The surface covered by this binder was a stretch of β-strands rich in aromatic and aliphatic side chains, bordered by loops, a helix and scattered charges. It belonged to an ASCH/PUA domain-containing protein from Clostridium, and the binder, a 66-residue minibinder, lay across it with two helices.

Target sequence: MHELKILPQYFKDVQNGIKPFELRKNDRDFKVGDILILKEYKQGLTDSTGPEKVTVQKQGYTGRKIEKRITYILKGREYGLSKDYVILGLENNVINCGDSECIYNKGLECVRGEIHVHGTMCEDYTEEGEF

Starting binder sequence: QLKELEPEIRGIFARINKIADELKAAAGGSSEEAEDEIENKLAANTNQHTNKIGEFIRLLKEAAAQ

Co-folded model of the target and the binder:
């Protein structure tokens, strides 16, 4: 089990299945089958454009986390990646979906870790260009 | 499939390696804060290539499962 920090924008992408991997420093013994605990962490932000420095976002854990099993490891030196890094392939949920125009549809599978259905409609359905 | 993506993936990894080296050199130290900042900026760069990296990892997992 490995606990790692993750910024909110990437937390969302992992949660949504858009980012099915993590690039991390090779600083521990990662193995296929290990659990990653990705803890959402806000980076501190300050505004220094005015006469005084003002904090616009305080750093800290948000309290959200995602658990993902490592399903593949691309080791450093493979395909030219630095030996200092690894890419950890993450498990996905299997939801078969026929909405092939949805940006979350990859090969008729939904890559979101969570979907919200109301009636007969998926509320998370999104087409390219809607953002 | 893997063969078609490999040249592009090698280019992406070479860019990641270069950015990591530049950030380590600029940091000058090995504090936890410097390591966190390097990791955050690398994540920002790799996020530009999420689709290609994700597809490559998926294909590698499928090949390993055969």
């Amino acid at each position: 089990m490995h606990e790692l920090k993750i910024l909110p924008q990437y937390f969302k992408d992992v949660q949504n299945g858009i980012k099915p991997f993590e690039l991390r420093k090779n600083d521990r013994d990662f193995k296929v089958g290990d659990i990653l605990i990705l803890k959402e962490y806000k980076q501190g932000l300050t505004d220094s454009t005015g006469p005084e420095k003002v904090t616009v976002q305080k750093q800290g854990y948000t309290g959200r986390k995602i658990e993902k099993r490592i399903t593949y490891i691309l080791k450093g030196r493979e395909y030219g990646l630095s030996k200092d890094y690894v890419i950890l392939g993450l498990e996905n949920n299997v939801i078969n979906c026929g909405d092939s125009e949805c940006i979350y549809n990859k090969g008729l599978e939904c890559v979101r870790g969570e979907i919200h259905v109301h009636g007969t409609m998926c509320e998370d359905y999104t087409e390219e260009g809607e953002f | 499939q893997l063969k078609e993506l490999e040249p592009e993936i090698r280019g992406i990894f070479a860019r990641i390696n270069k950015i990591a080296d530049e950030l380590k050199a600029a940091a000058g130290g090995s504090s936890e804060e410097a390591e966190d900042e390097i990791e955050n900026k690398l994540a920002a760069n790799t996020n530009q290539h999420t689709n290609k990296i994700g597809e490559f990892i998926r294909l590698l997992k499928e090949a390993a499962a055969q």

Every structure and outcome here came from computation, and none was measured. Each mutant was made from, and compared with, the best design so far, called the parent sequence.

## Mutant 1: N47R

The first edit put arginine in place of N47, which sat in the binder's second helix against the target's Y10. Predicted affinity rose, and N47R was carried forward.

The arginine kept that contact, formed a salt bridge with the target's D13, and both touched its Q9 and hydrogen-bonded to that residue's backbone. A long, positive side chain probably reached partners that asparagine could not.

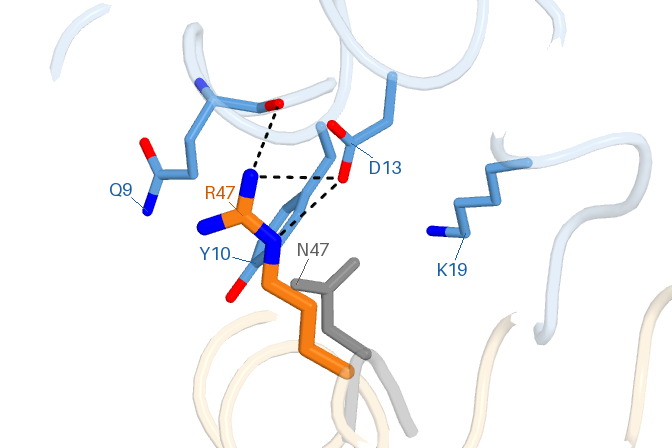
N47R with target residues Q9, Y10, D13 and K19, showing the old side chain in gray, the new one in orange and the target's residues in blue. Throughout, dashed lines are the polar contacts of just the one model drawn; the text goes by what most predictions agree on, which may be fewer bonds.

## Mutant 2: N17D

In the first helix, N17 lay against the target's L81 and S82 and hydrogen-bonded to the backbone of G80 and S82. With aspartate there, predicted binding was reduced.

Only the S82 contacts survived at this position. Asparagine can donate a hydrogen bond to a backbone carbonyl while charged aspartate cannot, which may explain the poorer fit to this loop.

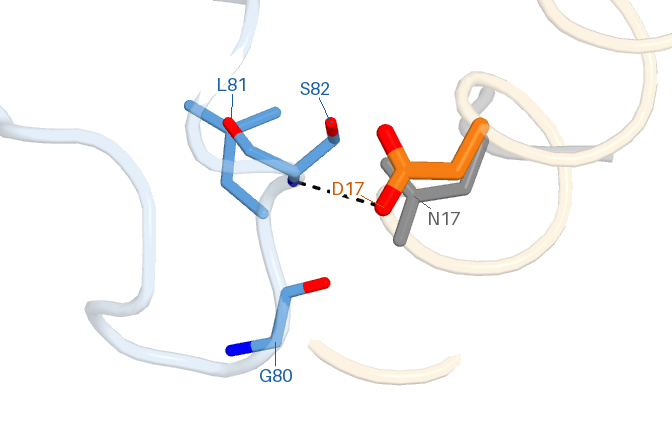
N17D beside the target's G80, L81 and S82.

## Mutant 3: E6D and L42R

This mutant shortened E6, which touched the target's Y79, and put a charge at L42, which rested on the target's Y85. It underperformed in silico.

Both contacts persisted, and R42 added a hydrogen bond to Y85, but others disappeared, including that of the binder's F56 with the target's L74. Arginine may have been unwelcome at a hydrophobic spot, although neither edit was tested alone.

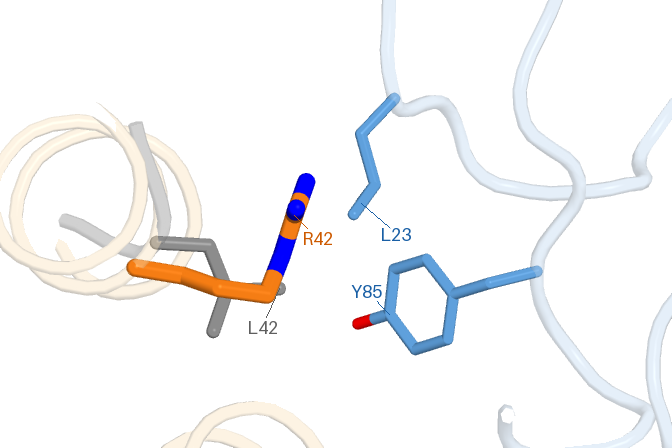
L42R with the target's L23 and Y85.

## Mutant 4: I53F

I53, in the second helix, leaned on the target's F21. Swapping it for phenylalanine gave a poorer predicted binder.

The new ring still met F21, and some contacts appeared elsewhere, but the binder's F56 and I57 both lost the target's L74. The extra bulk likely disturbed the neighboring packing.

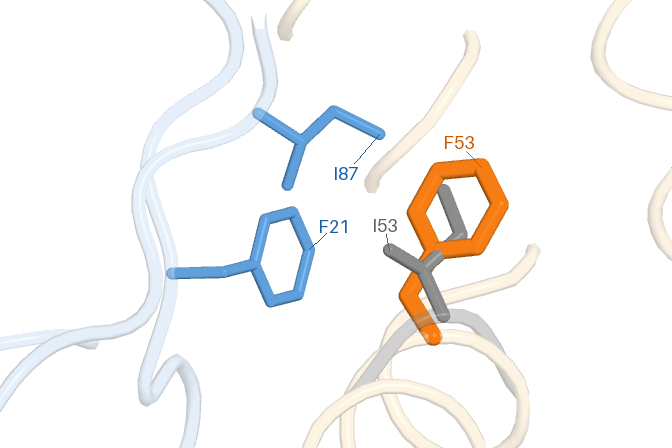
I53F near the target's F21 and I87.

## Mutant 5: K24H

Histidine replaced K24, a first-helix residue that formed a salt bridge with the target's D84 and lay against its Y85. Predicted binding was improved, and K24H joined the parent sequence.

H24 gave up the salt bridge and hydrogen-bonded to Y85, while the binder's L42 gained contact with the target's L23. A compact polar ring may have suited this edge better than a flexible lysine, since exposed salt bridges often contribute little.

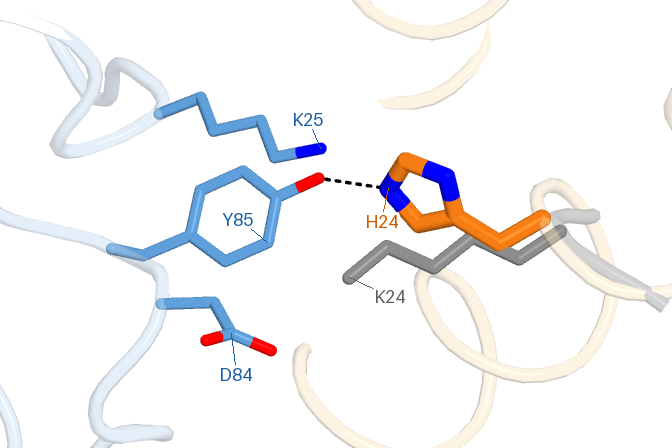
K24H among the target's K25, D84 and Y85.

## Mutant 6: T50S

The binder's T50 nestled against the target's I18, K19 and F21. When it was trimmed to serine, predicted affinity fell.

S50 reached only F21. Serine keeps threonine's hydroxyl but lacks its methyl group, so that small piece of nonpolar surface was probably doing useful work.

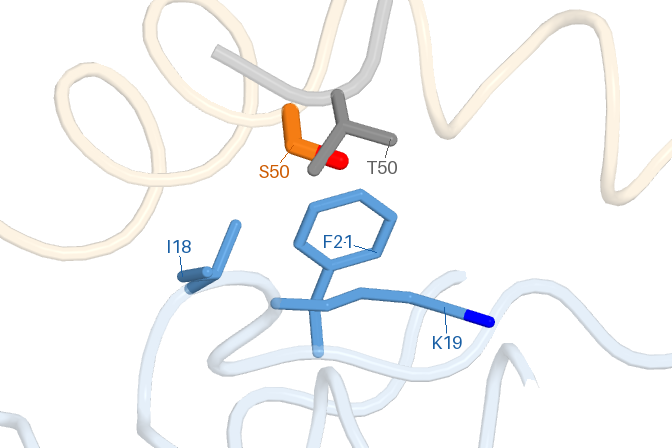
T50S with the target's I18, K19 and F21.

## Mutant 7: T46E

T46, in the second helix, only grazed the target's L23. With glutamate in its place, predicted affinity was lower.

E46 made a salt bridge with the target's K19 and settled against L23, while the binder's L42 lost its own contact with L23. The new ion pair may not have repaid the cost of placing a charge beside hydrophobic surface.

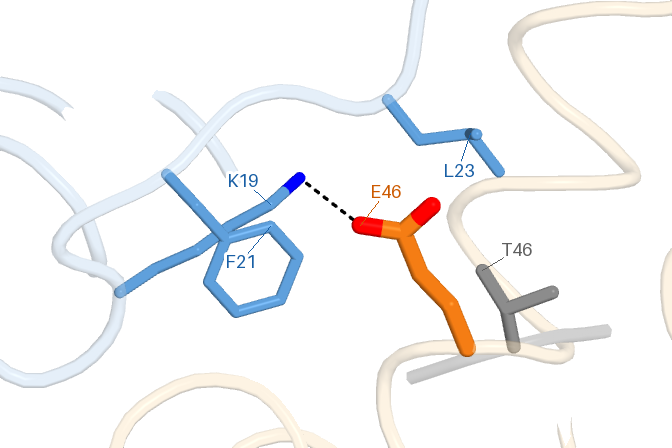
T46E alongside the target's K19, F21 and L23.

## Mutant 8: D36N

This edit neutralized the binder's D36, the salt-bridge partner of the target's K5. Predicted binding was essentially unchanged, and the parent sequence kept aspartate.

N36 made only glancing contact with K5. That suggested the ion pair was worth little, perhaps because water competed for both charges.

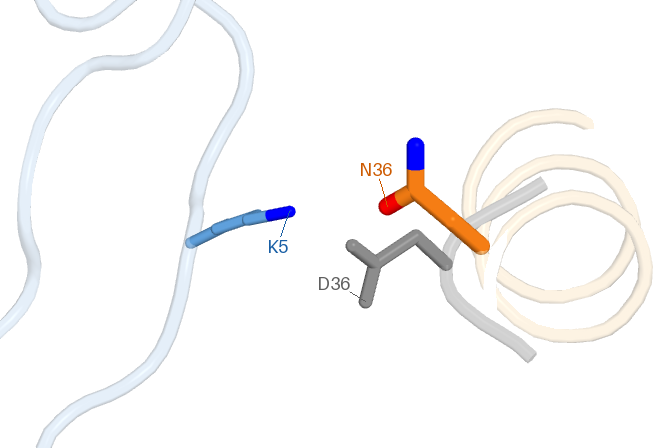
D36N next to the target's K5.

## Mutant 9: L60I

Late in the second helix, L60 touched the target's Y72 and Y79. Its isomer, isoleucine, made a poorer predicted binder.

I60 held on to Y72 but lost Y79. Isoleucine branches closer to the backbone, and that shape apparently could not span the two tyrosines.

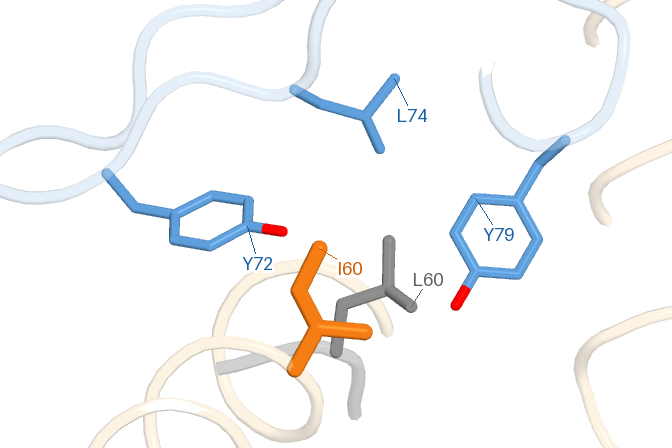
L60I with the target's Y72, L74 and Y79.

## Mutant 10: T50I and I57Y

Two second-helix residues grew together: T50, which met the target's I18, K19 and F21, and I57, which met its L74 and I87. Predicted affinity fell sharply.

I50 kept the same partners. Y57 spread onto the target's F21, Y72 and G89 as well and hydrogen-bonded to the backbone of I87. Meanwhile, the binder's F56 lost L74, and its K61 lost a hydrogen bond to the target's T71. Crowding was a plausible cause despite the added contacts, but the blame could not be assigned to either edit.

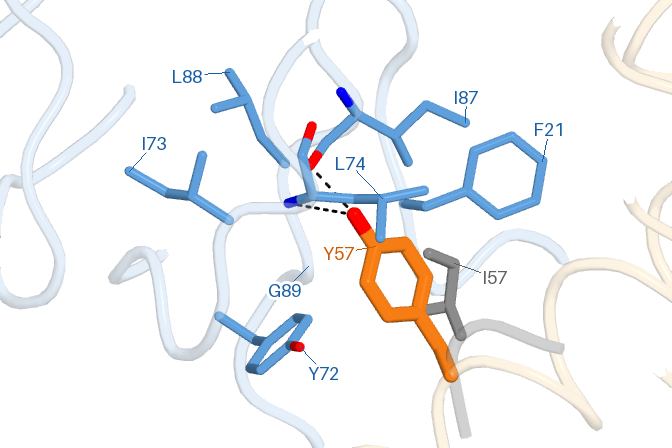
I57Y among the target's F21, Y72, I73, L74, I87, L88 and G89.

## Mutant 11: H24E and R47N

Glutamate replaced H24, which hydrogen-bonded to the target's Y85, and asparagine returned in place of R47, which engaged the target's Q9, Y10 and D13. Predicted binding was greatly reduced.

N47 touched only Y10. E24 kept the Y85 bond and paired with the target's K25, but sat close to its negatively charged D84. Undoing the gain from mutant 1 probably accounted for some of the drop, and charge repulsion may have added to it.

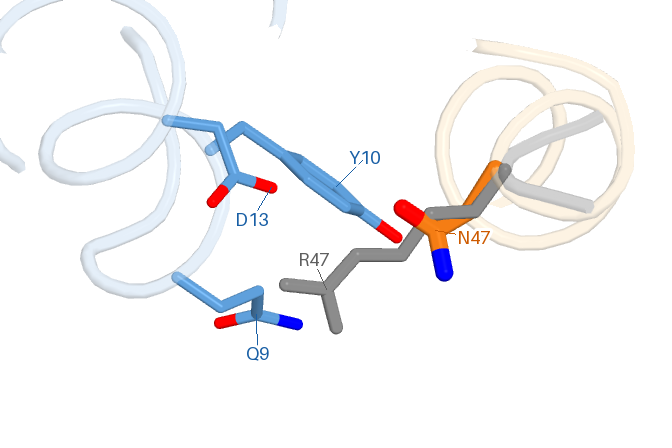
R47N with the target's Q9, Y10 and D13.

## Mutant 12: E35Q and F56I

These edits neutralized E35, which formed a salt bridge with the target's K25, and shrank F56, which lay on the target's L74 and Y79. In silico, the pair underperformed the parent sequence.

Q35 scarcely reached K25, and I56 had no lasting contact with the target. Losing an aromatic ring from the hydrophobic patch seemed a likely cost, though the lost salt bridge could also have mattered.

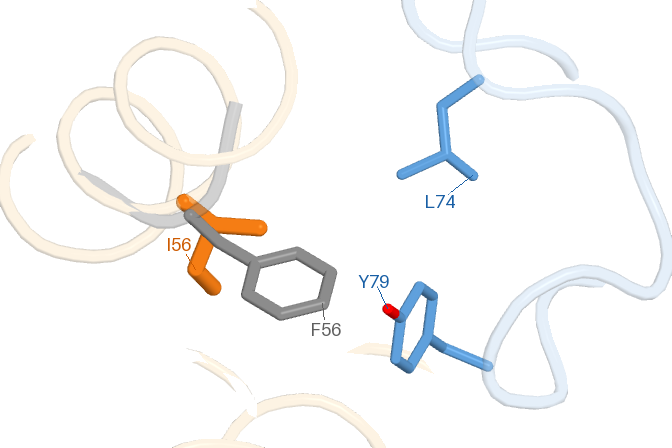
F56I beside the target's L74 and Y79.

## Mutant 13: K18R and A20L

In the first helix, arginine replaced K18, which had no stable target contact, and leucine replaced A20, which touched the target's Y85. Predicted affinity was higher, and both edits entered the parent sequence.

R18 likewise stayed off the target, L20 rested on Y85, and the binder's F13 gained the target's G80. Leucine may have covered the tyrosine ring more fully than alanine, but an indirect contribution from R18 could not be excluded.

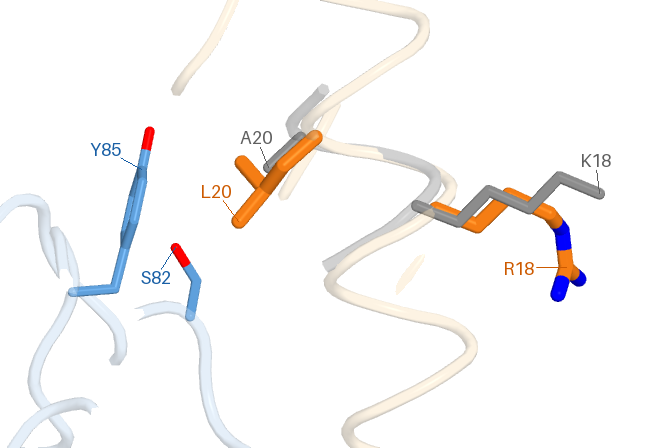
A20L and K18R with the target's S82 and Y85.

## Mutant 14: N45F

N45, in the second helix, had no consistent partner on the target. After it became phenylalanine, predicted affinity was lower.

F45 found no partner either. The binder's H24 lost its hydrogen bond to the target's Y85, and T50 slipped off the target's F21, but the contacts did not explain how the edit caused this.

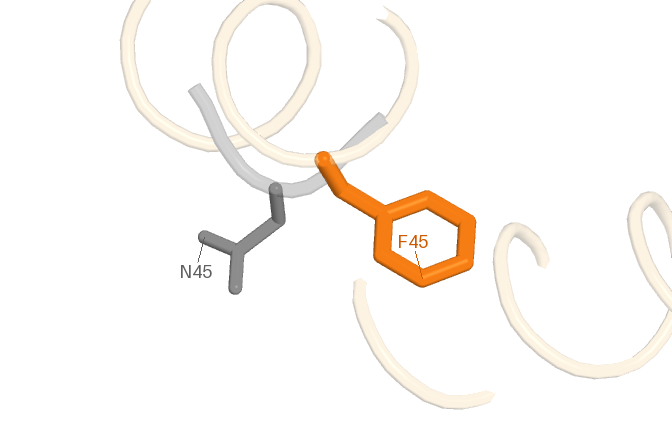
N45F, with no target residue close enough to be drawn.

## Mutant 15: I9Q

The binder's I9 only brushed the target's Y79. Changing it to glutamine left predicted binding about the same, and the edit was not kept.

The glutamine made no persistent target contact, and the binder's F13 and F56 lost the target's G80 and L74, respectively. This position seemed too peripheral to matter much.

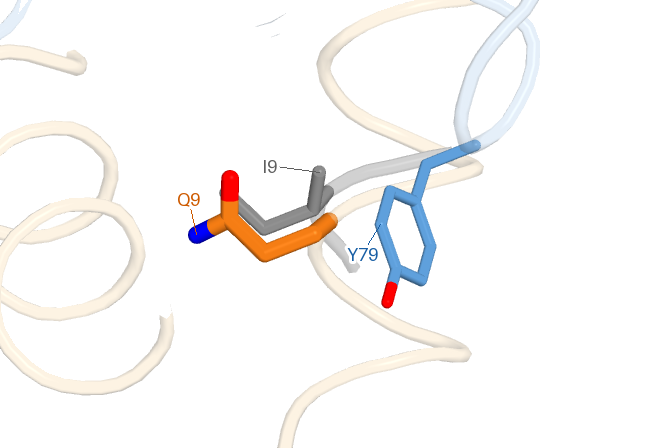
I9Q near the target's Y79.

## Mutant 16: R47M

Methionine replaced R47, which lay against the target's Q9 and Y10, bonded to the Q9 backbone and paired with D13. Predicted affinity fell.

M47 retained only Y10, just as asparagine had. Length alone was apparently not enough, which pointed to arginine's charged, hydrogen-bonding tip as the useful part.

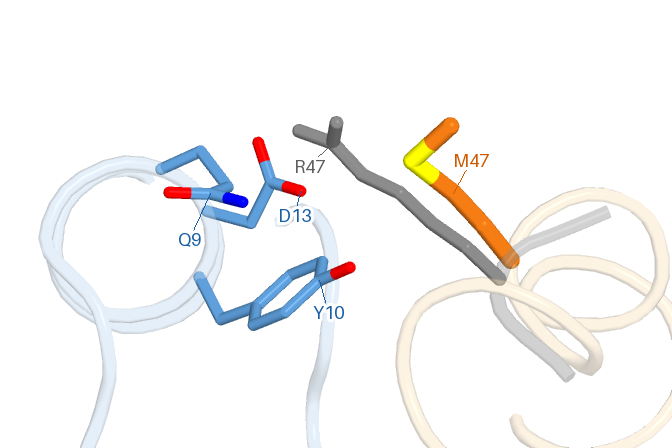
R47M with the target's Q9, Y10 and D13.

## The final design

The best design was mutant 13, which carried K18R, A20L, K24H and N47R. It was a far better predicted binder than the starting design, and its interface was modelled with confidence.

Final binder sequence: QLKELEPEIRGIFARINRILDELHAAAGGSSEEAEDEIENKLAANTRQHTNKIGEFIRLLKEAAAQ

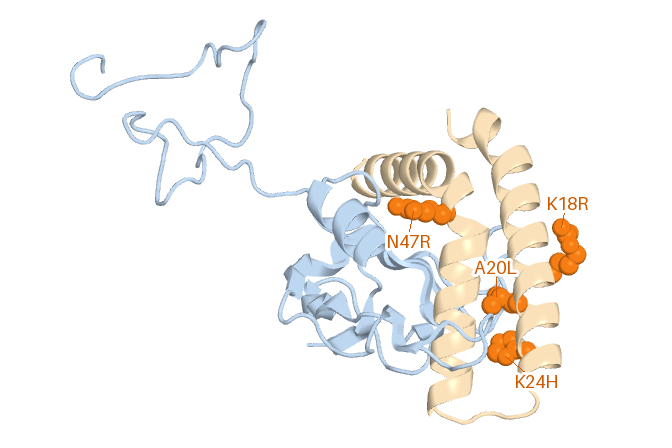
The whole final complex, with the target in pale blue, the binder in pale orange and the side chains that differ from the start as orange spheres.

## What this target wants

The predictions favored a closely fitted hydrophobic center, with binder residues F13, I53, F56, I57 and L60 covering the target's F21, Y72, L74, Y79 and I87. F13 reached widely but was never edited. Shape mattered: threonine did better than serine at binder position 50, isoleucine better than phenylalanine at 53, and leucine better than isoleucine at 60.

Around that center, they favored arginine at 47 for the target's Q9, Y10 and D13, and asparagine at 17 for the backbone of its G80 and S82. The best design surrounded the target's Y85 with histidine at 24 and leucines at 20 and 42. Binder positions 9 and 36 tolerated neutral amides.

The predictions argued against enlarging well-seated central residues, placing an acid at 17 or 46, or adding phenylalanine at 45. Paired edits also cast doubt on arginine at 42 and on removing the ring at 56. A new salt bridge or hydrogen bond was generally a poor trade when existing hydrophobic packing was lost with it.